Tuning a nanobody against a gp18 domain protein

The target is the cyanophage baseplate Pam3 plug gp18 domain-containing protein from Formicincola oecophyllae, possibly just one domain of it. The binder is a nanobody of 118 residues. No experiments stand behind the structures or binding outcomes here; all are computed predictions.

Target sequence: MITIYFEPSQYTAPPFQFSCALAEDNMTVSITWNAAAGRWYFRLQDGSFETLLYRPLIASPVDYDFNLVAGLSASSIVFREATQMFEITP

Starting design: QVQLQESGGGLVQAGGSLRLSCAASGTSERYLLMGWYRQAPGKEREFVATITLGGRTIYADSVKGRFTISRDNAKNTVYLQMNSLKPEDTAVYYCAVQSRSPYARLYWGQGTQVTVSS

The predicted pose of the binder on its target:
Amino acid sequence: MITIYFEPSQYTAPPFQFSCALAEDNMTVSITWNAAAGRWYFRLQDGSFETLLYRPLIASPVDYDFNLVAGLSASSIVFREATQMFEITP
Amino acid sequence: QVQLQESGGGLVQAGGSLRLSCAASGTSERYLLMGWYRQAPGKEREFVATITLGGRTIYADSVKGRFTISRDNAKNTVYLQMNSLKPEDTAVYYCAVQSRSPYARLYWGQGTQVTVSS
């Protein structure tokens, strides 16, 4: 398990971004503020930079894992509200 | 490039204590997150503890109550106080840091050996 801390900053470019190795490919995660929805969005791109998923950043409470990439990857990515960390399990 | 220097590892008897240190250099930027991972022979690297720039701490369940992470922001240094050590704590301990860059990644130290004898 690898952790990446996301400190919410104001609407500045570029978006917060990191790479992670998932079972299927080396992926790129981007976190952007969606002003129309008033919340952070989660974007997953594969090794060819094709967007596989674009969805609200849904945080998990301490006792429940909401896997942001469920149905797309055998790996998991969870954003933990209490710690503000992404938990990546390849 | 970020450079990390671990120290404080060694051989200790079960029930003993060690204090690990990791000094980070290569930029004047304060690191957003500093932490410790460990890897035992034949096992995958596992999370131990992290501490944010603001002082928030997270621990693996296996070390809660025994290990304490702290940091000195002026020195860009993270510490791991390891108490009540067990043989299963035997591993190479790696320092890791995350900068404030929008392109986030972990930078890794070379590791320090901790051996806990029974």

Residues are numbered sequentially along each chain, not by an antibody scheme. The nanobody sits across the target's first strand, with framework residues Y37, F47 and W108 covering target M1 to T3. Its three variable loops, the CDRs, do the rest. CDR1 meets target Y5, E7 and M85, while CDR2 reaches Y5, M85 and the helical residue T83. CDR3 lies against target I4, Y5, E7, P14 and F16 and pairs its backbone with that of target Q17.

Each variant is made from the best design so far, the incumbent, and compared with it. Mutations are always in the nanobody.

Problem: T50, in CDR2, only grazes target T3 and M85. Is predicted binding lower or higher after T50→R?

Solution: Lower, and the starting design stays. The variant cannot be placed reliably on the target. A long, charged arginine probably finds too little room in a space that accommodates threonine.

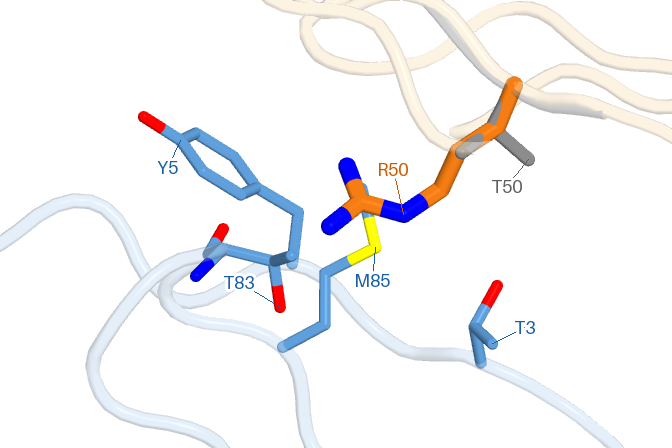
T50→R laid onto the earlier pose, with the old side chain gray, the new one orange, and target T3, Y5, T83 and M85 blue. Dashes in these pictures mark polar contacts in a single prediction; the text goes by what most predictions agree on, which may be fewer bonds.

Problem: R105, in CDR3, makes no consistent contact with the target. Would you keep the R105→E variant or drop it?

Solution: Drop it; predicted binding suffers. The bound arrangement becomes uncertain, and no direct contact explains why. Reversing the charge may disturb the loop or repel a target that is acidic overall.

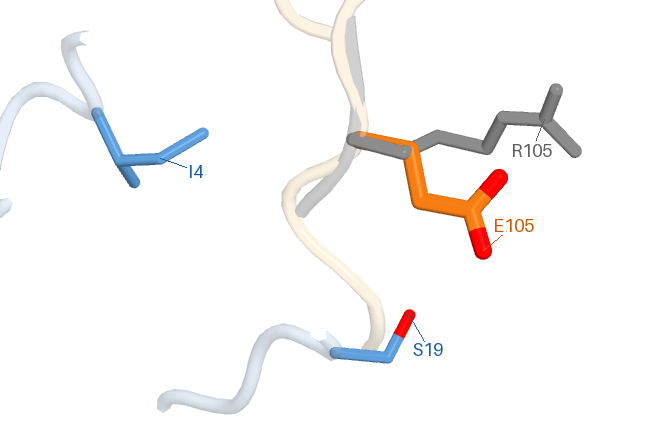
R105→E, with target I4 and S19.

Problem: T52, in CDR2, rests against target Y5. Is T52→V good or bad for binding?

Solution: Neither, in the prediction, so T52 stays. Valine still rests on Y5, and nanobody T50 settles against target M85. Threonine and valine are nearly the same shape, which suggests the hydroxyl contributes little here.

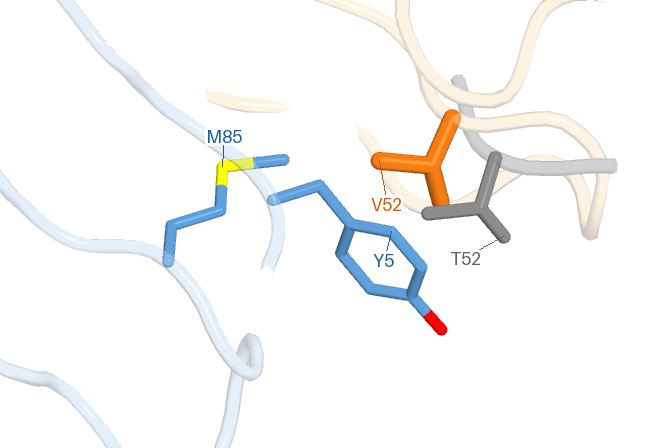
T52→V, with target Y5 and M85.

Problem: A104, in CDR3, touches target F16 and forms a backbone-to-backbone hydrogen bond with target Q17. Is binding lower or higher after A104→L?

Solution: It is predicted to be lower, so alanine remains. No dependable binding geometry emerges. Backbone pairing needs a close approach, and leucine's extra bulk may hold the two chains apart.

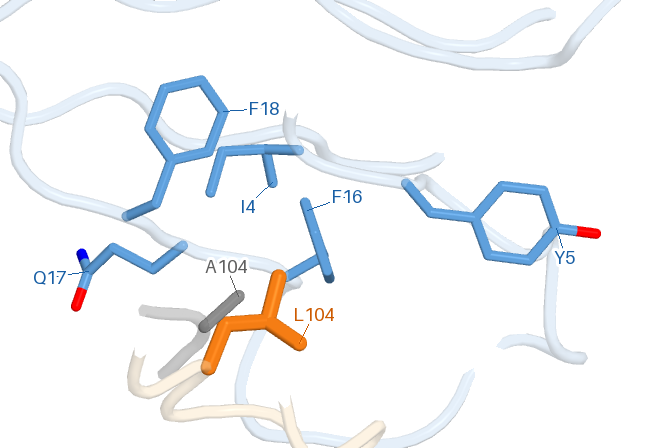
A104→L laid onto the earlier pose, with target I4, Y5, F16, Q17 and F18.

Problem: Q98, in CDR3, lies against target I4 and Y5 and hydrogen bonds to the Y5 backbone. Would you keep Q98→I or drop it?

Solution: Drop it; modelled binding weakens, and the nanobody's position becomes unclear. Isoleucine might seem suited to these hydrophobic neighbors, but its side chain cannot hydrogen bond. That probably leaves a target backbone group without a partner.

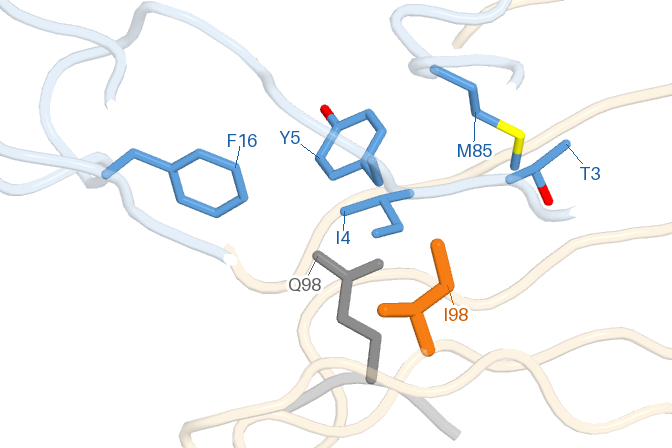
Q98→I, with target T3, I4, Y5, F16 and M85.

Problem: L106, in CDR3, leans on target I4. Good or bad for binding: L106→H?

Solution: Bad, by the prediction, and the starting design holds. The variant has no convincing placement. Histidine's flat, polar ring is probably a poorer match than leucine for the hydrocarbon surface of I4.

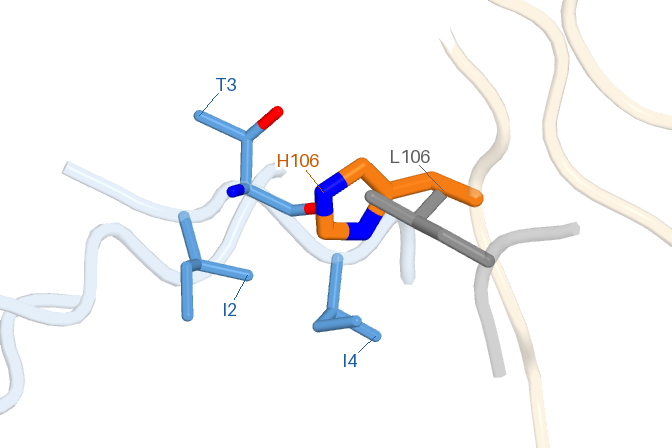
L106→H, with target I2, T3 and I4.

Problem: I58, in CDR2, contacts target T83 and M85. Is computed binding lower or higher after I58→L?

Solution: Higher, and this variant becomes the incumbent. Leucine keeps the M85 contact but leaves T83. Elsewhere, nanobody L33 gains contact with target T3, while nanobody R100 loses its salt bridge to target E7. Moving the side chain's branch one carbon outward may let the surfaces seat together better.

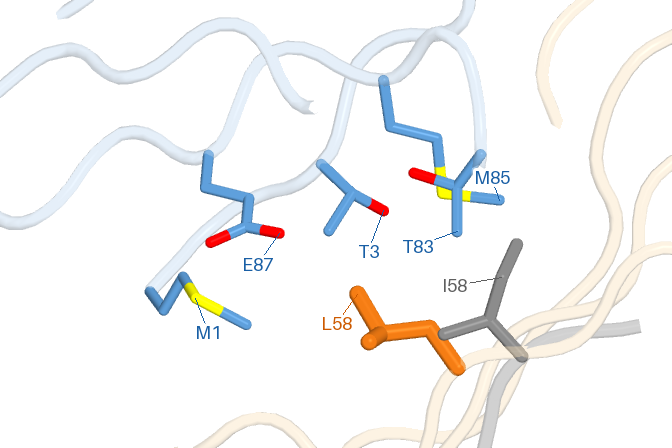
I58→L, with target M1, T3, T83, M85 and E87.

Problem: S101, in CDR3, just brushes target F16. Would you keep the S101→D variant or drop it?

Solution: Drop it; binding is expected to suffer. Aspartate finds no lasting partner. Nanobody L32 and R56 gain contacts with target E7 and A82 respectively, and the R100 salt bridge returns, so the contacts do not explain the decline. Added charge may unsettle this part of the loop.

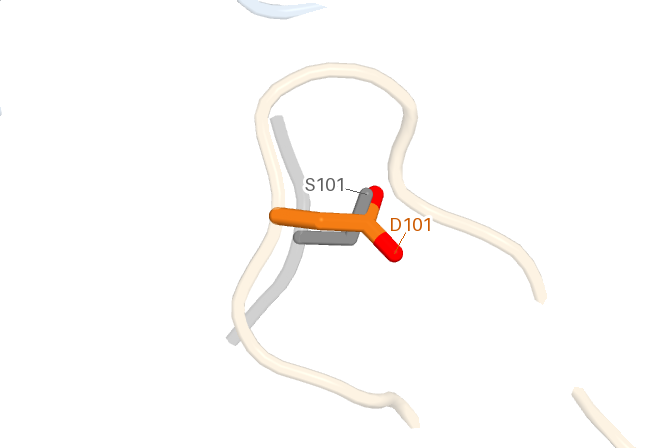
S101→D, with no target residue close enough to draw.

Problem: L106 still sits against target I4. Good or bad for binding: L106→I?

Solution: Bad, as modelled, so leucine stays. The complex no longer has a trustworthy arrangement. These side chains share a size and are both hydrophobic, so the position appears to depend on leucine's particular shape.

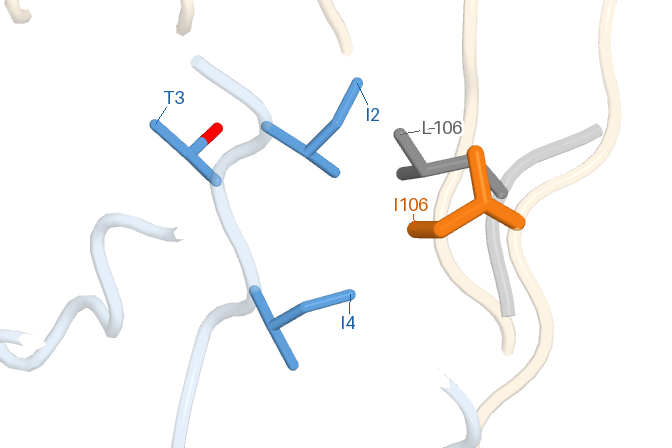
L106→I, with target I2, T3 and I4.

Problem: The incumbent's L58 rests on target M85. Is predicted binding lower or higher after L58→S?

Solution: Much lower, and L58 is retained. Where this variant would sit is uncertain. Small, polar serine probably cannot cover the methionine as leucine and isoleucine both do.

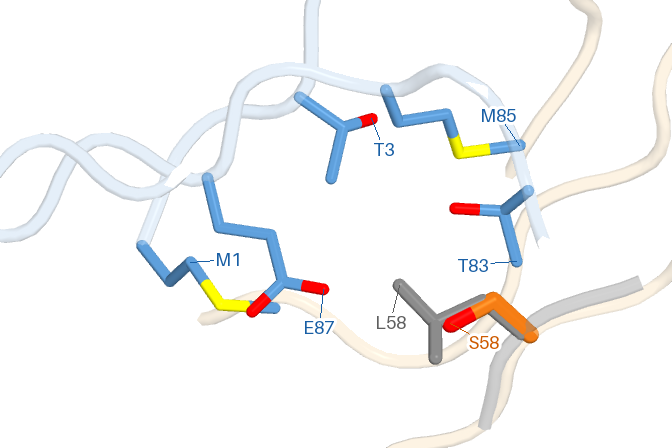
L58→S laid onto the earlier pose, with target M1, T3, T83, M85 and E87.

Problem: R56, in CDR2, lies against target T83. Would you keep R56→I or drop it?

Solution: Keep it; predicted binding improves greatly, making this the incumbent. Isoleucine holds the T83 contact. Nanobody T50 now presses on target M85, and nanobody L32 and R100 on target E7. A compact hydrophobic group may cover T83 without the cost of immobilizing a long, charged arginine and stripping away some of its water.

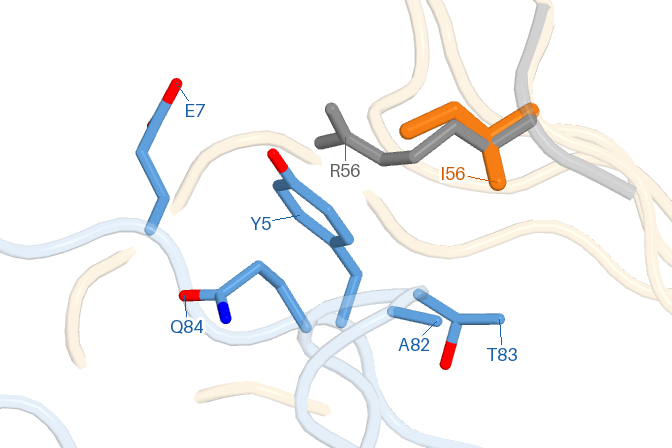
R56→I, with target Y5, E7, A82, T83 and Q84.

Problem: L53, in CDR2, has no regular partner on the target. Good or bad for binding: L53→R?

Solution: Neither good nor bad in the model, and the incumbent stands. Arginine finds no partner either. The position likely faces solvent, where very different side chains can be tolerated.

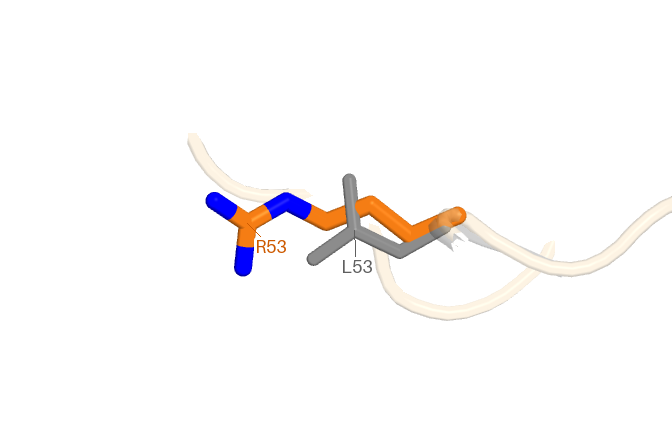
L53→R, with no target residue close enough to draw.

Problem: S101 still makes only glancing contact with target F16. Is binding lower or higher after S101→R?

Solution: Far lower, by the prediction, so serine stays. Arginine gains no stable contact, and neighboring nanobody P102 loses its backbone hydrogen bond to target Q17. Since both charges do worse here, the loop may need a small, neutral residue to hold its shape.

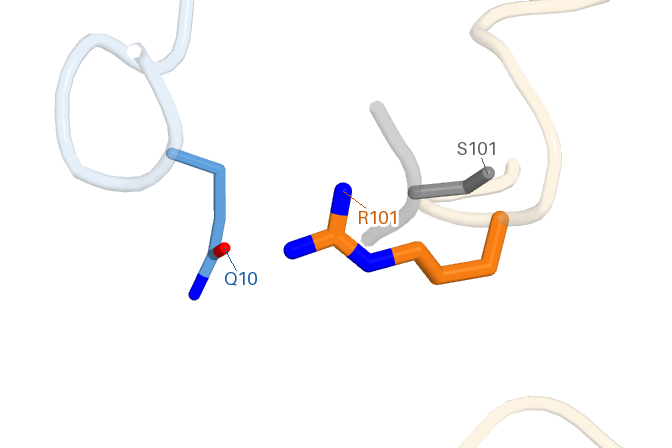
S101→R, with target Q10.

Problem: L33, in CDR1, nestles among target T3, I4, Y5 and M85. Would you keep the L33→V variant or drop it?

Solution: Drop it; computed binding suffers badly. Valine retains Y5 and M85 but loses T3 and I4. Being one carbon shorter, it probably leaves a gap in the middle of the interface.

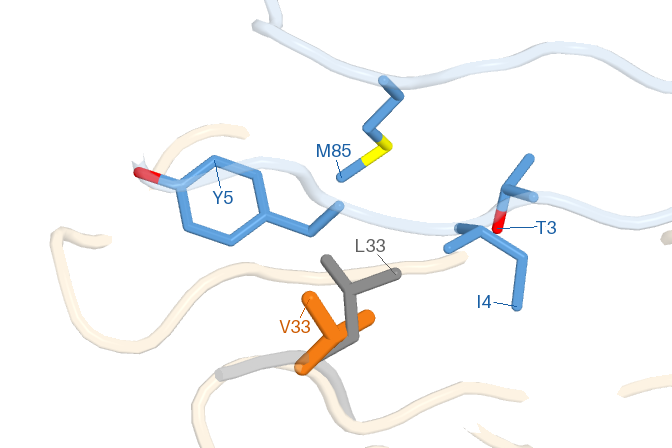
L33→V, with target T3, I4, Y5 and M85.

Problem: T57, in CDR2, skims target T83. Good or bad for binding: T57→S?

Solution: Neither; predicted binding hardly shifts, and T57 stays. Serine makes no persistent contact. The missing methyl group apparently matters little, with nanobody I56 and L58 supplying the local packing.

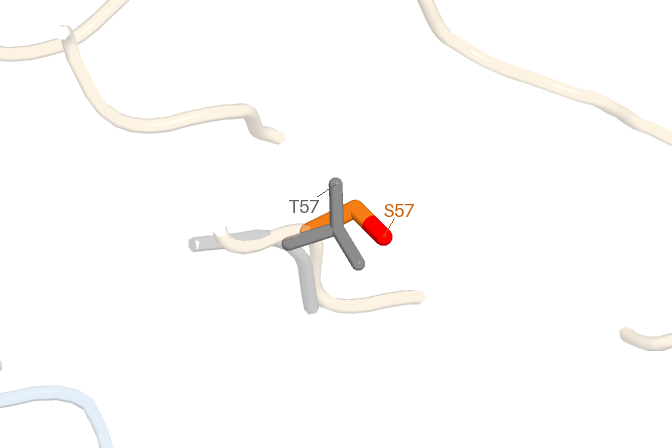
T57→S, with no target residue close enough to draw.

Problem: With I56 and L58 in place, nanobody Q98 still touches target I4 and Y5 and bonds to the Y5 backbone. Is binding lower or higher after Q98→I in this background?

Solution: Much lower in the prediction, so glutamine remains. Again the variant cannot be positioned with any certainty. The gains in CDR2 seem unable to make up for losing glutamine's hydrogen bond and shape.

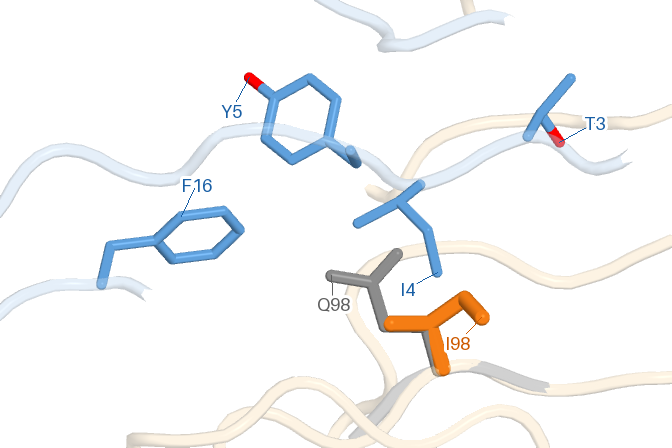
Q98→I laid onto the earlier pose, with target T3, I4, Y5 and F16.

Problem: R30, in CDR1, has no sustained contact with the target. Would you keep R30→I or drop it?

Solution: Keep it; modelled binding improves, and the variant becomes the incumbent. Isoleucine does not engage the target either, so contacts leave the gain unexplained. An indirect effect on the shape of CDR1 is possible.

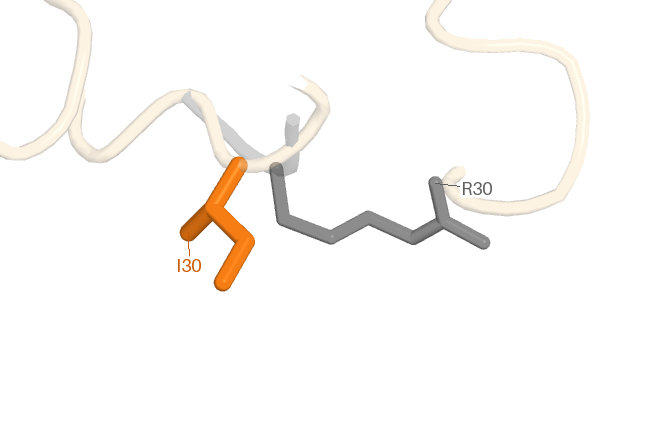
R30→I, with no target residue close enough to draw.

Problem: P102, in CDR3, touches target P14 and pairs its backbone with target Q17. Good or bad for binding: P102→H?

Solution: Neither, as computed, so proline stays. Histidine preserves both interactions and adds a hydrogen bond to the P14 backbone. That bond may merely replace one with water, or be offset by the loss of proline's rigidity.

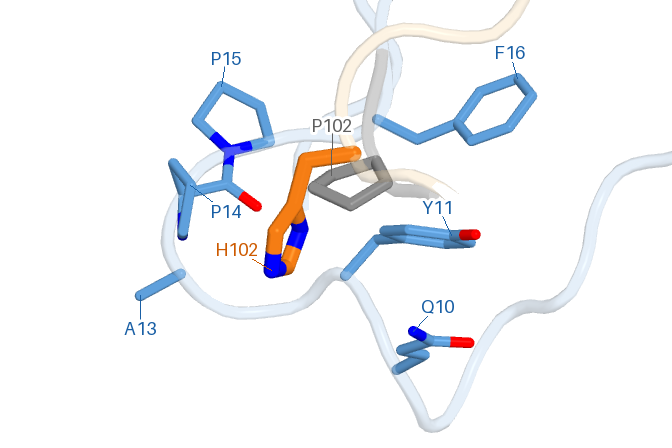
P102→H, with target Q10, Y11, A13, P14, P15 and F16.

The best design overall is R30→I + R56→I + I58→L. It is predicted to bind far better than the starting design, and its interface is modelled with confidence.

Final design: QVQLQESGGGLVQAGGSLRLSCAASGTSEIYLLMGWYRQAPGKEREFVATITLGGITLYADSVKGRFTISRDNAKNTVYLQMNSLKPEDTAVYYCAVQSRSPYARLYWGQGTQVTVSS

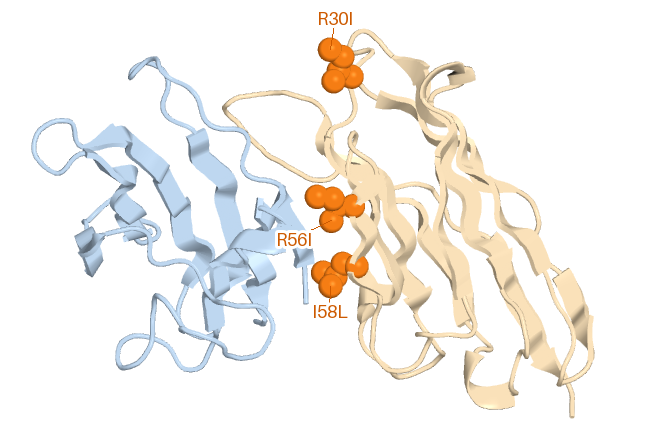
The final complex, with the target pale blue, the nanobody pale orange, and the side chains of R30→I + R56→I + I58→L as orange spheres.

What does this target want from a binder? The predictions favor closely fitted hydrophobic cover over target I2 to Y5 and M85. Nanobody leucines at 33 and 106 are central, and even the close substitutes tried there do worse. Framework Y37, F47 and W108 complete that surface, though they go untested. At the edge beside target T83 and M85, the favored nanobody residues are isoleucine at 56 and leucine at 58. Isoleucine at 30 also helps, for no evident reason.

The predictions also favor preserving hydrogen bonds to the target's backbone. That means glutamine at nanobody position 98 for target Y5, and small residues, S101 and A104, in the loop that pairs with target Q17. Nanobody positions 52, 53, 57 and 102 tolerate the mutations tried, without gain. The changes to avoid are arginine at 50, extra bulk at 104, either charge at 101, a charge reversal at 105, isoleucine at 98, and anything that shortens the reach of the leucines at 33 and 58.